# Shaping a Minibinder Surface Against a Bacterial DUF126 Domain

The target is a DUF126 domain-containing protein from bacteria, and the binder is a minibinder of 70 residues. The structures and the effects on binding described here are all computed from models, and none has been tested by experiment.

Target sequence: MMKAKVLFAAQAEGEVMVLDDWLSFGGGLDPESGLISDQSHPQVNCSITGKILVLPGVRGSAGSPSTLAESLRLRTGPGAVILLEAETSSLAAAFVAKELYQIRIPVLLMTKIDYDGMRNGQLVRIEESGSIVRLQS

Starting design: DEDELYEIFDEMLTEVLRILRKILYKSMRSSKGKKSSREREDRFLLLFINLFSRLTNFVYNLFEEEKEDA

The starting design lays two helices on the target. On the first, Met12, Val16 and Ile19 rest against a largely nonpolar surface that includes the target's Leu91, Ala92 and Val96. Glu15 hydrogen-bonds to Thr88, and Lys26 forms a salt bridge with Glu70, although the target's Arg73 lies close by. On the second helix, Leu55 and Phe58 meet the target's Phe95, Arg54 pairs with Glu99, and Glu66 pairs with Lys5 near the edge. Each trial below changes the best design so far, and its changes are kept only if the prediction improves.

Trial 1. The changes are glutamine in place of Glu15, leucine in place of Ile23 and glutamate in place of Ser27, all on the first helix. Glu15 touches the target's Pro65, Thr88, Ser89 and Ala92 and hydrogen-bonds to Thr88. Ile23 only grazes Leu100 and Tyr101, and Ser27 has no steady contact. The trio is computed to be favorable, so all three changes are carried forward. Gln15 keeps every contact of Glu15, which suggests that a negative charge is not needed there. The other contacts are also unchanged, so they do not explain the gain or show which change brings it.

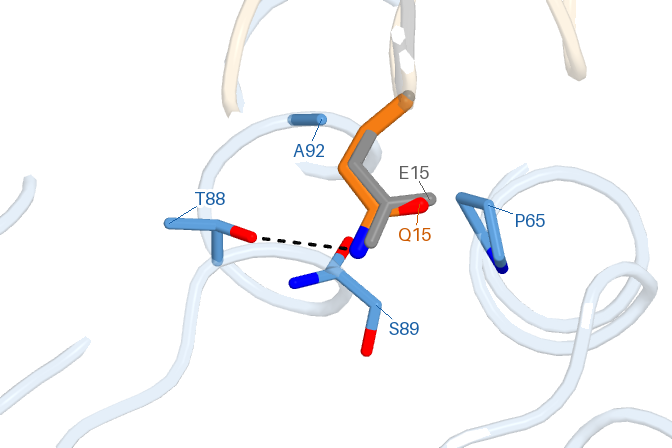
Glutamine (orange) in place of Glu15 (gray), beside the target's Pro65, Thr88, Ser89 and Ala92 (blue). Here and below, any dashes link polar atoms that lie close in one sampled model; the text follows the consensus of the predictions, so the two can differ.

Trial 2. Glutamine in place of Met12 is combined with methionine in place of Gln15 and phenylalanine in place of Leu51. Met12 lies against Thr88, Leu91 and Ala92, Gln15 holds its hydrogen bond to Thr88, and Leu51 on the second helix touches Glu99 and Leu100. The combination is predicted to bind far more weakly and is dropped. The model no longer places the binder with confidence, so there are no new contacts to read. One plausible factor is that residue 15 gives up a polar side chain that was bonded to Thr88, but the three changes cannot be separated.

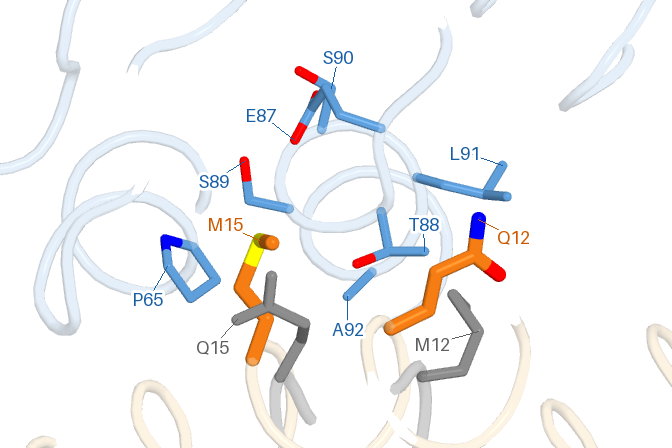
Glutamine in place of Met12 and methionine in place of Gln15, laid onto the earlier pose near the target's Thr88, Leu91 and Ala92.

Trial 3. Glutamine in place of Met12 appears again, now with glutamate in place of Arg18. Arg18 packs against the target's Ala62 and Pro65, next to the surface that Met12 covers. The pair is expected to be a much weaker binder, and the best design so far stands. Again no reliable placement emerges. The second change reverses a charge and the first puts a polar group against nonpolar residues. Either might contribute, and this trial cannot say which.

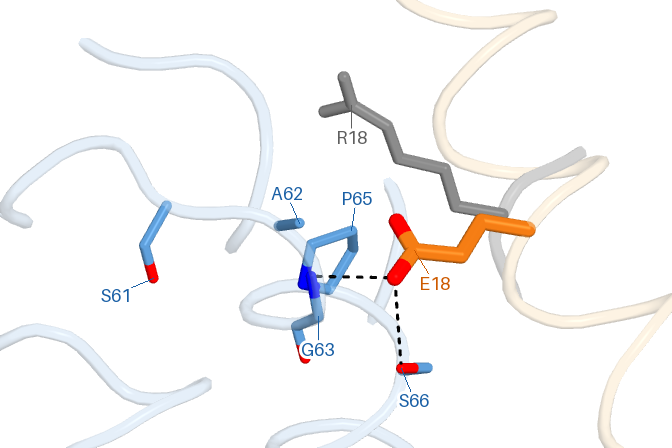
Glutamate in place of Arg18, near the target's Ala62 and Pro65.

Trial 4. Here glutamine in place of Met12 is the only change. The methionine it removes touches Thr88, Leu91 and Ala92. The result is a large predicted loss, and Met12 stays. The binder's position on the target becomes uncertain, and this time a single change is responsible. The likely reason is that glutamine is too polar to replace methionine's nonpolar contact with Leu91 and Ala92.

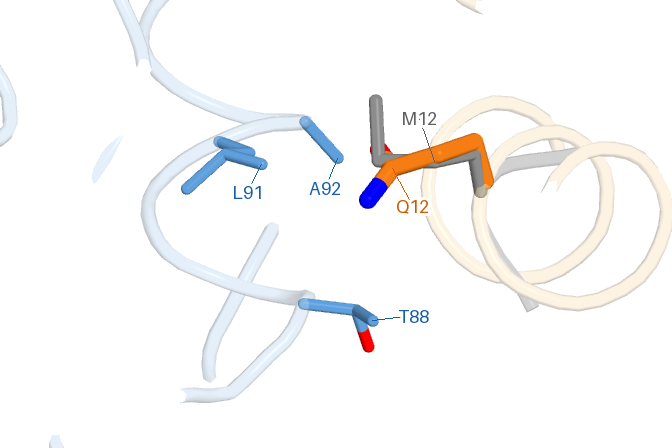
Glutamine in place of Met12, facing the target's Thr88, Leu91 and Ala92.

Trial 5. Three neighbors on the first helix change: isoleucine in place of Val16, tyrosine in place of Arg18 and phenylalanine in place of Ile19. Val16 touches Val96, Arg18 touches Ala62 and Pro65, and Ile19 reaches Pro65, Ser66, Ala69, Ala92 and Val96. The set comes out far behind in the prediction and is rejected. Ile16 now meets Phe95, Tyr18 keeps only Ala62, and Phe19 touches Ser66, Val96 and Leu100. Gln15 no longer packs on Thr88, nor Lys22 on Ser66. The larger aromatic rings probably fit this closely packed surface poorly, though the changes are not isolated.

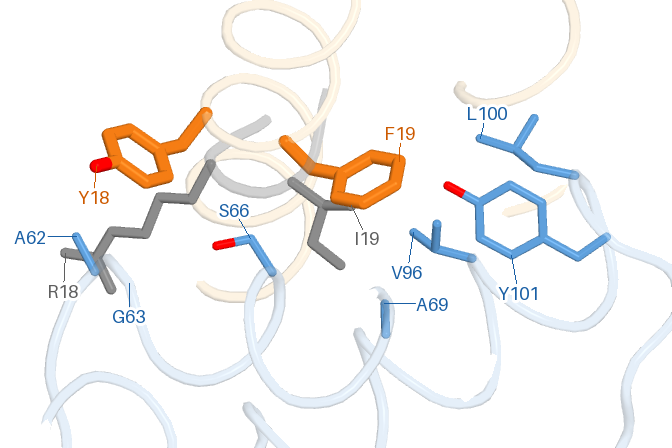
Phenylalanine in place of Ile19 and tyrosine in place of Arg18, near the target's Ala62, Ser66, Val96 and Leu100.

Trial 6. Methionine in place of Ile19 is paired with glutamine in place of Arg54. Ile19 has the broad nonpolar contact just described, while Arg54, on the second helix, packs on Phe95 and Glu99 and forms a salt bridge with Glu99. Together the changes are computed to be strongly unfavorable, so neither is kept. No dependable pose remains. Glutamine has no charge with which to pair with Glu99, which may be part of the cause, but the share due to Met19 is unknown.

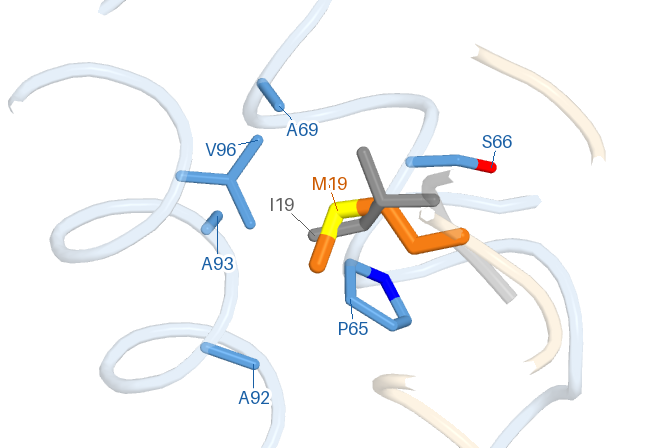
Methionine in place of Ile19, among the target's Pro65, Ser66, Ala69, Ala92 and Val96.

Trial 7. Three changes fall on the second helix: tyrosine in place of Leu47, alanine in place of Leu55 and proline in place of Glu66. Leu47 makes slight contact with Leu100, Leu55 packs on Phe95, and Glu66 lies at the margin near Lys5. The prediction is a much weaker binder, and the best design so far is unchanged. The modeled complex loses its definition. Alanine is probably too small to fill leucine's place against Phe95, although proline, which disfavors helices, could be just as much to blame.

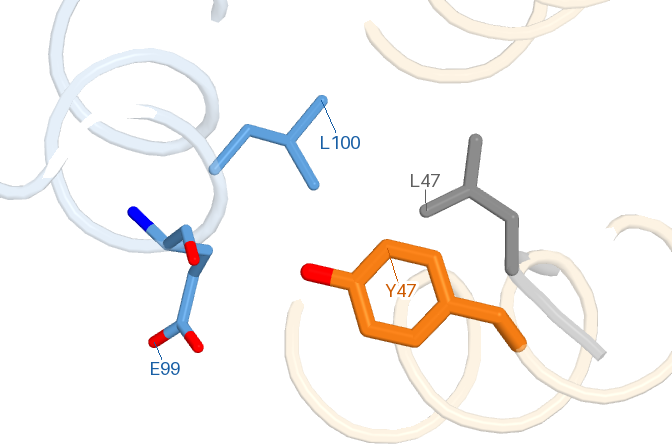
Tyrosine in place of Leu47, near the target's Glu99 and Leu100.

Trial 8. Lysine in place of Glu11, proline in place of Arg18 and tryptophan in place of Phe58 are tried together. Glu11 touches Thr88, Arg18 packs on Ala62 and Pro65, and Phe58 sits against Phe8, Leu91 and Phe95. A large predicted loss follows, and all three are discarded. The model offers no trustworthy contacts. Proline within the first helix is a likely source of trouble, so the trial says little about tryptophan itself.

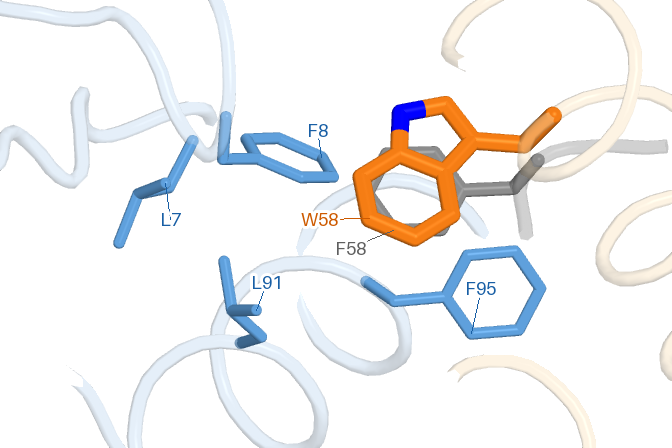
Tryptophan in place of Phe58, near the target's Phe8, Leu91 and Phe95.

Trial 9. Arginine replaces Lys26 and glutamate replaces Ser30, both on the first helix. Lys26 forms a salt bridge with the target's Glu70 while lying close to the like-charged Arg73, and Ser30 has no steady contact. The pair is expected to be a stronger binder, and both changes are carried forward. Arg26 keeps the salt bridge and now also packs on Glu70 and Arg73, still with a like charge nearby. Ile19 gains contact with Ala93. Arginine's larger side chain may account for the added packing, but Glu30 touches nothing steadily and its share is unknown.

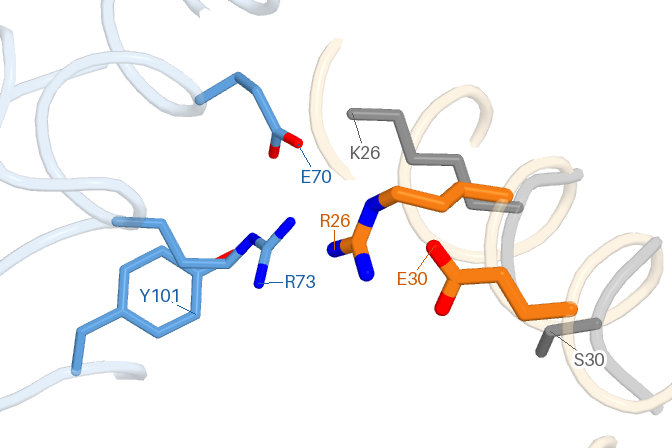
Arginine in place of Lys26 and glutamate in place of Ser30, near the target's Glu70 and Arg73.

Trial 10. Glutamine in place of Met12 joins glycine in place of Leu20 and alanine in place of Phe52. Met12 has its usual contacts with Thr88, Leu91 and Ala92, Leu20 brushes Leu100, and Phe52 has no steady contact with the target. The combination is predicted to bind far more weakly and goes no further. Its pose is not well determined. The polar residue at position 12 is again a likely contributor, while the other two changes remain unresolved.

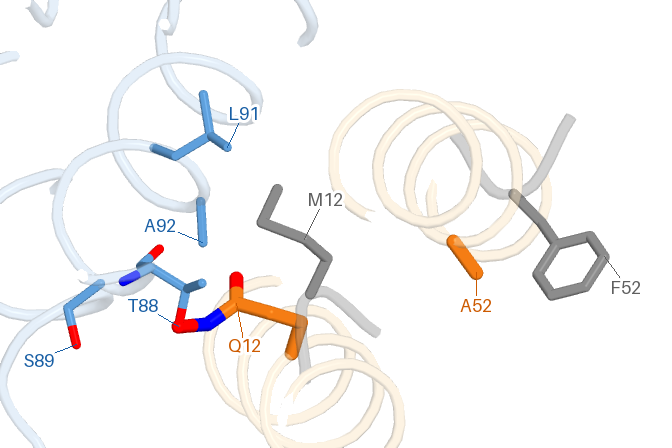
Glutamine in place of Met12 and alanine in place of Phe52, near the target's Thr88, Leu91 and Ala92.

Trial 11. Glutamine in place of Met12 is tested alone once more, now in the design that carries Arg26 and Glu30. The methionine still covers Thr88, Leu91 and Ala92. The change comes out far behind in the prediction, so Met12 remains. This time the pose can be read: Gln12 touches only Thr88. Ile19 loses Ala93, and the salt bridge to Lys5 passes from Glu66 to Asp69. The lost contact with Leu91 and Ala92 fits the idea that this spot needs a nonpolar side chain.

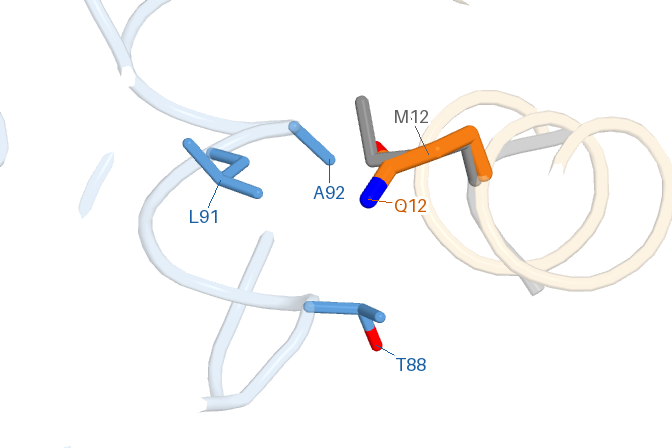
Glutamine in place of Met12 in the updated design, near the target's Thr88, Leu91 and Ala92.

Trial 12. The only change is tyrosine in place of Asn50, on the second helix. Asn50 has no steady contact with the target. The outcome is a predicted gain, and Tyr50 is carried forward. The new side chain packs on Glu99 and Leu100 and hydrogen-bonds to Glu99. Tyrosine likely suits the spot because it offers both an aromatic ring and a polar hydroxyl.

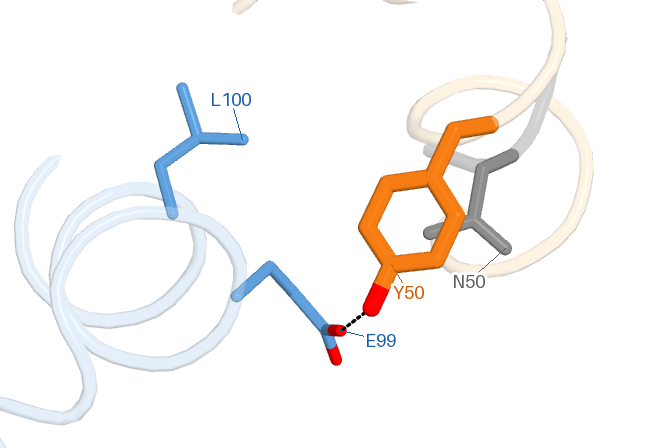
Tyrosine in place of Asn50, near the target's Glu99 and Leu100.

Trial 13. Glutamine in place of Met12 is combined with aspartate in place of Lys22. Met12 touches Thr88, Leu91 and Ala92, and Lys22 packs on Ser66. The pair is computed to be strongly unfavorable and is not kept. Yet hydrogen bonds appear: Gln12 bonds to the backbone of Thr88 and Ala92 while packing on Leu91, Asp22 bonds to Ser66, and the backbone of Arg18 also bonds to Ser66. Ile19 loses its contact with Ser66. The new polar contacts evidently do not make up for what is lost, though the contacts alone do not show why.

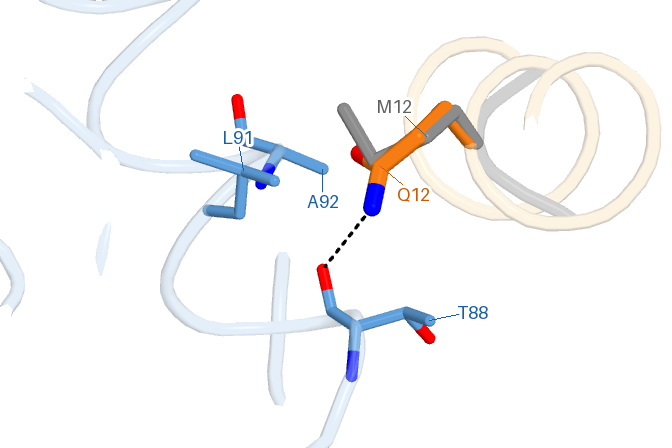
Glutamine in place of Met12, near the target's Thr88, Leu91 and Ala92.

Trial 14. Isoleucine in place of Met12 comes with glutamate in place of Leu55 and glycine in place of Glu66. Met12 covers Thr88, Leu91 and Ala92, Leu55 packs on Phe95, and Glu66 is only marginally near Lys5. The set is expected to be a far weaker binder, and the best design so far holds. No settled pose is found. A charged glutamate facing Phe95 is a probable problem, which leaves isoleucine at position 12 without a fair test.

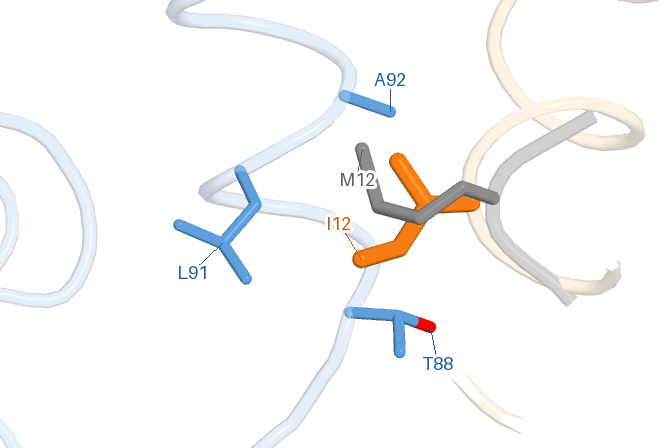
Isoleucine in place of Met12, near the target's Thr88, Leu91 and Ala92.

Trial 15. Glutamate in place of Tyr60 and isoleucine in place of Phe63 alter the second helix away from the target. Neither original residue has a steady contact with it. The result is a predicted loss, plain but not among the large ones, and both changes are dropped. The new residues touch nothing on the target either, so the contacts do not explain the result.

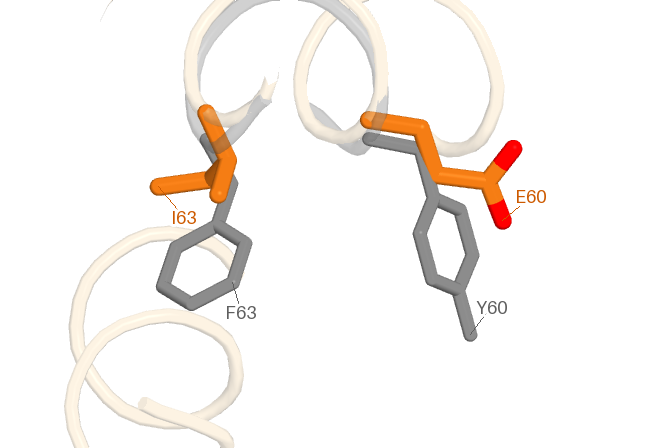
Glutamate in place of Tyr60 and isoleucine in place of Phe63, with no target residue close enough to show.

Trial 16. Lysine in place of Leu45 and phenylalanine in place of Leu55 are made together. Leu45 has no steady contact with the target, and Leu55 packs on Phe95. The pair is predicted to bind much more weakly and is set aside. Phe55 still packs on Phe95 and Lys45 still touches nothing, so the listed contacts give no reason for the loss.

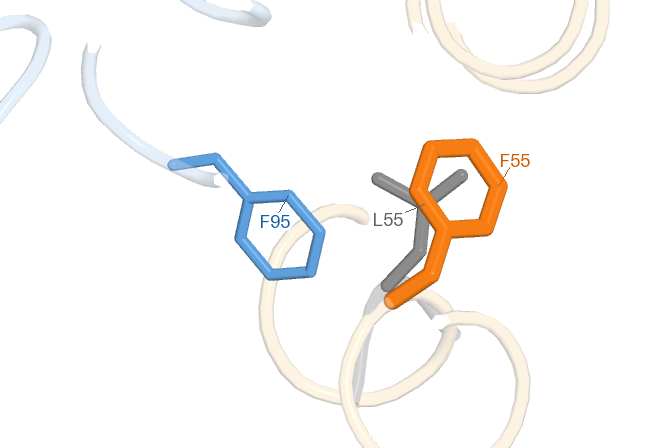
Phenylalanine in place of Leu55, against the target's Phe95.

The best design overall is the one reached in trial 12. It carries Gln15, Leu23, Arg26, Glu27, Glu30 and Tyr50, and is predicted to bind far more tightly than the starting design, with a confidently modeled interface.

Final design: DEDELYEIFDEMLTQVLRILRKLLYREMRESKGKKSSREREDRFLLLFIYLFSRLTNFVYNLFEEEKEDA

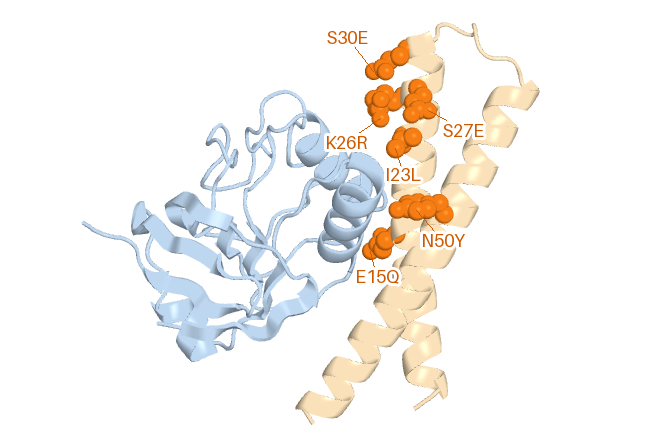
The whole final complex, with the target in pale blue, the binder in pale orange and the changed side chains as orange spheres.

What does this target want from a binder? The predictions favor a nonpolar core on the first helix. Met12 is the best-supported position: glutamine there gives a large predicted loss both times it is tried alone, even when it still touches Thr88. Ile19 covers the neighboring surface, and phenylalanine and methionine both fail there, but only alongside other changes. Position 15 suits a side chain that can hydrogen-bond to Thr88, and both glutamate and glutamine do so.

On the second helix, Leu55 and Phe58 meet Phe95. Alanine, glutamate and phenylalanine at position 55, and tryptophan at 58, all appear in losing combinations, so keeping the originals is the cautious choice. Around them, the predictions favor positive side chains facing the target's acidic residues, with Arg26 toward Glu70 and Arg54 toward Glu99. Tyr50, tested alone, adds useful contact with Glu99 and Leu100.

The main thing to avoid is a polar side chain at position 12. Proline or glycine within the helices is a sensible second caution, though neither was isolated. Residues that do not touch the target, such as Tyr60 and Phe63, also deserve care, because changing them together carries a predicted cost.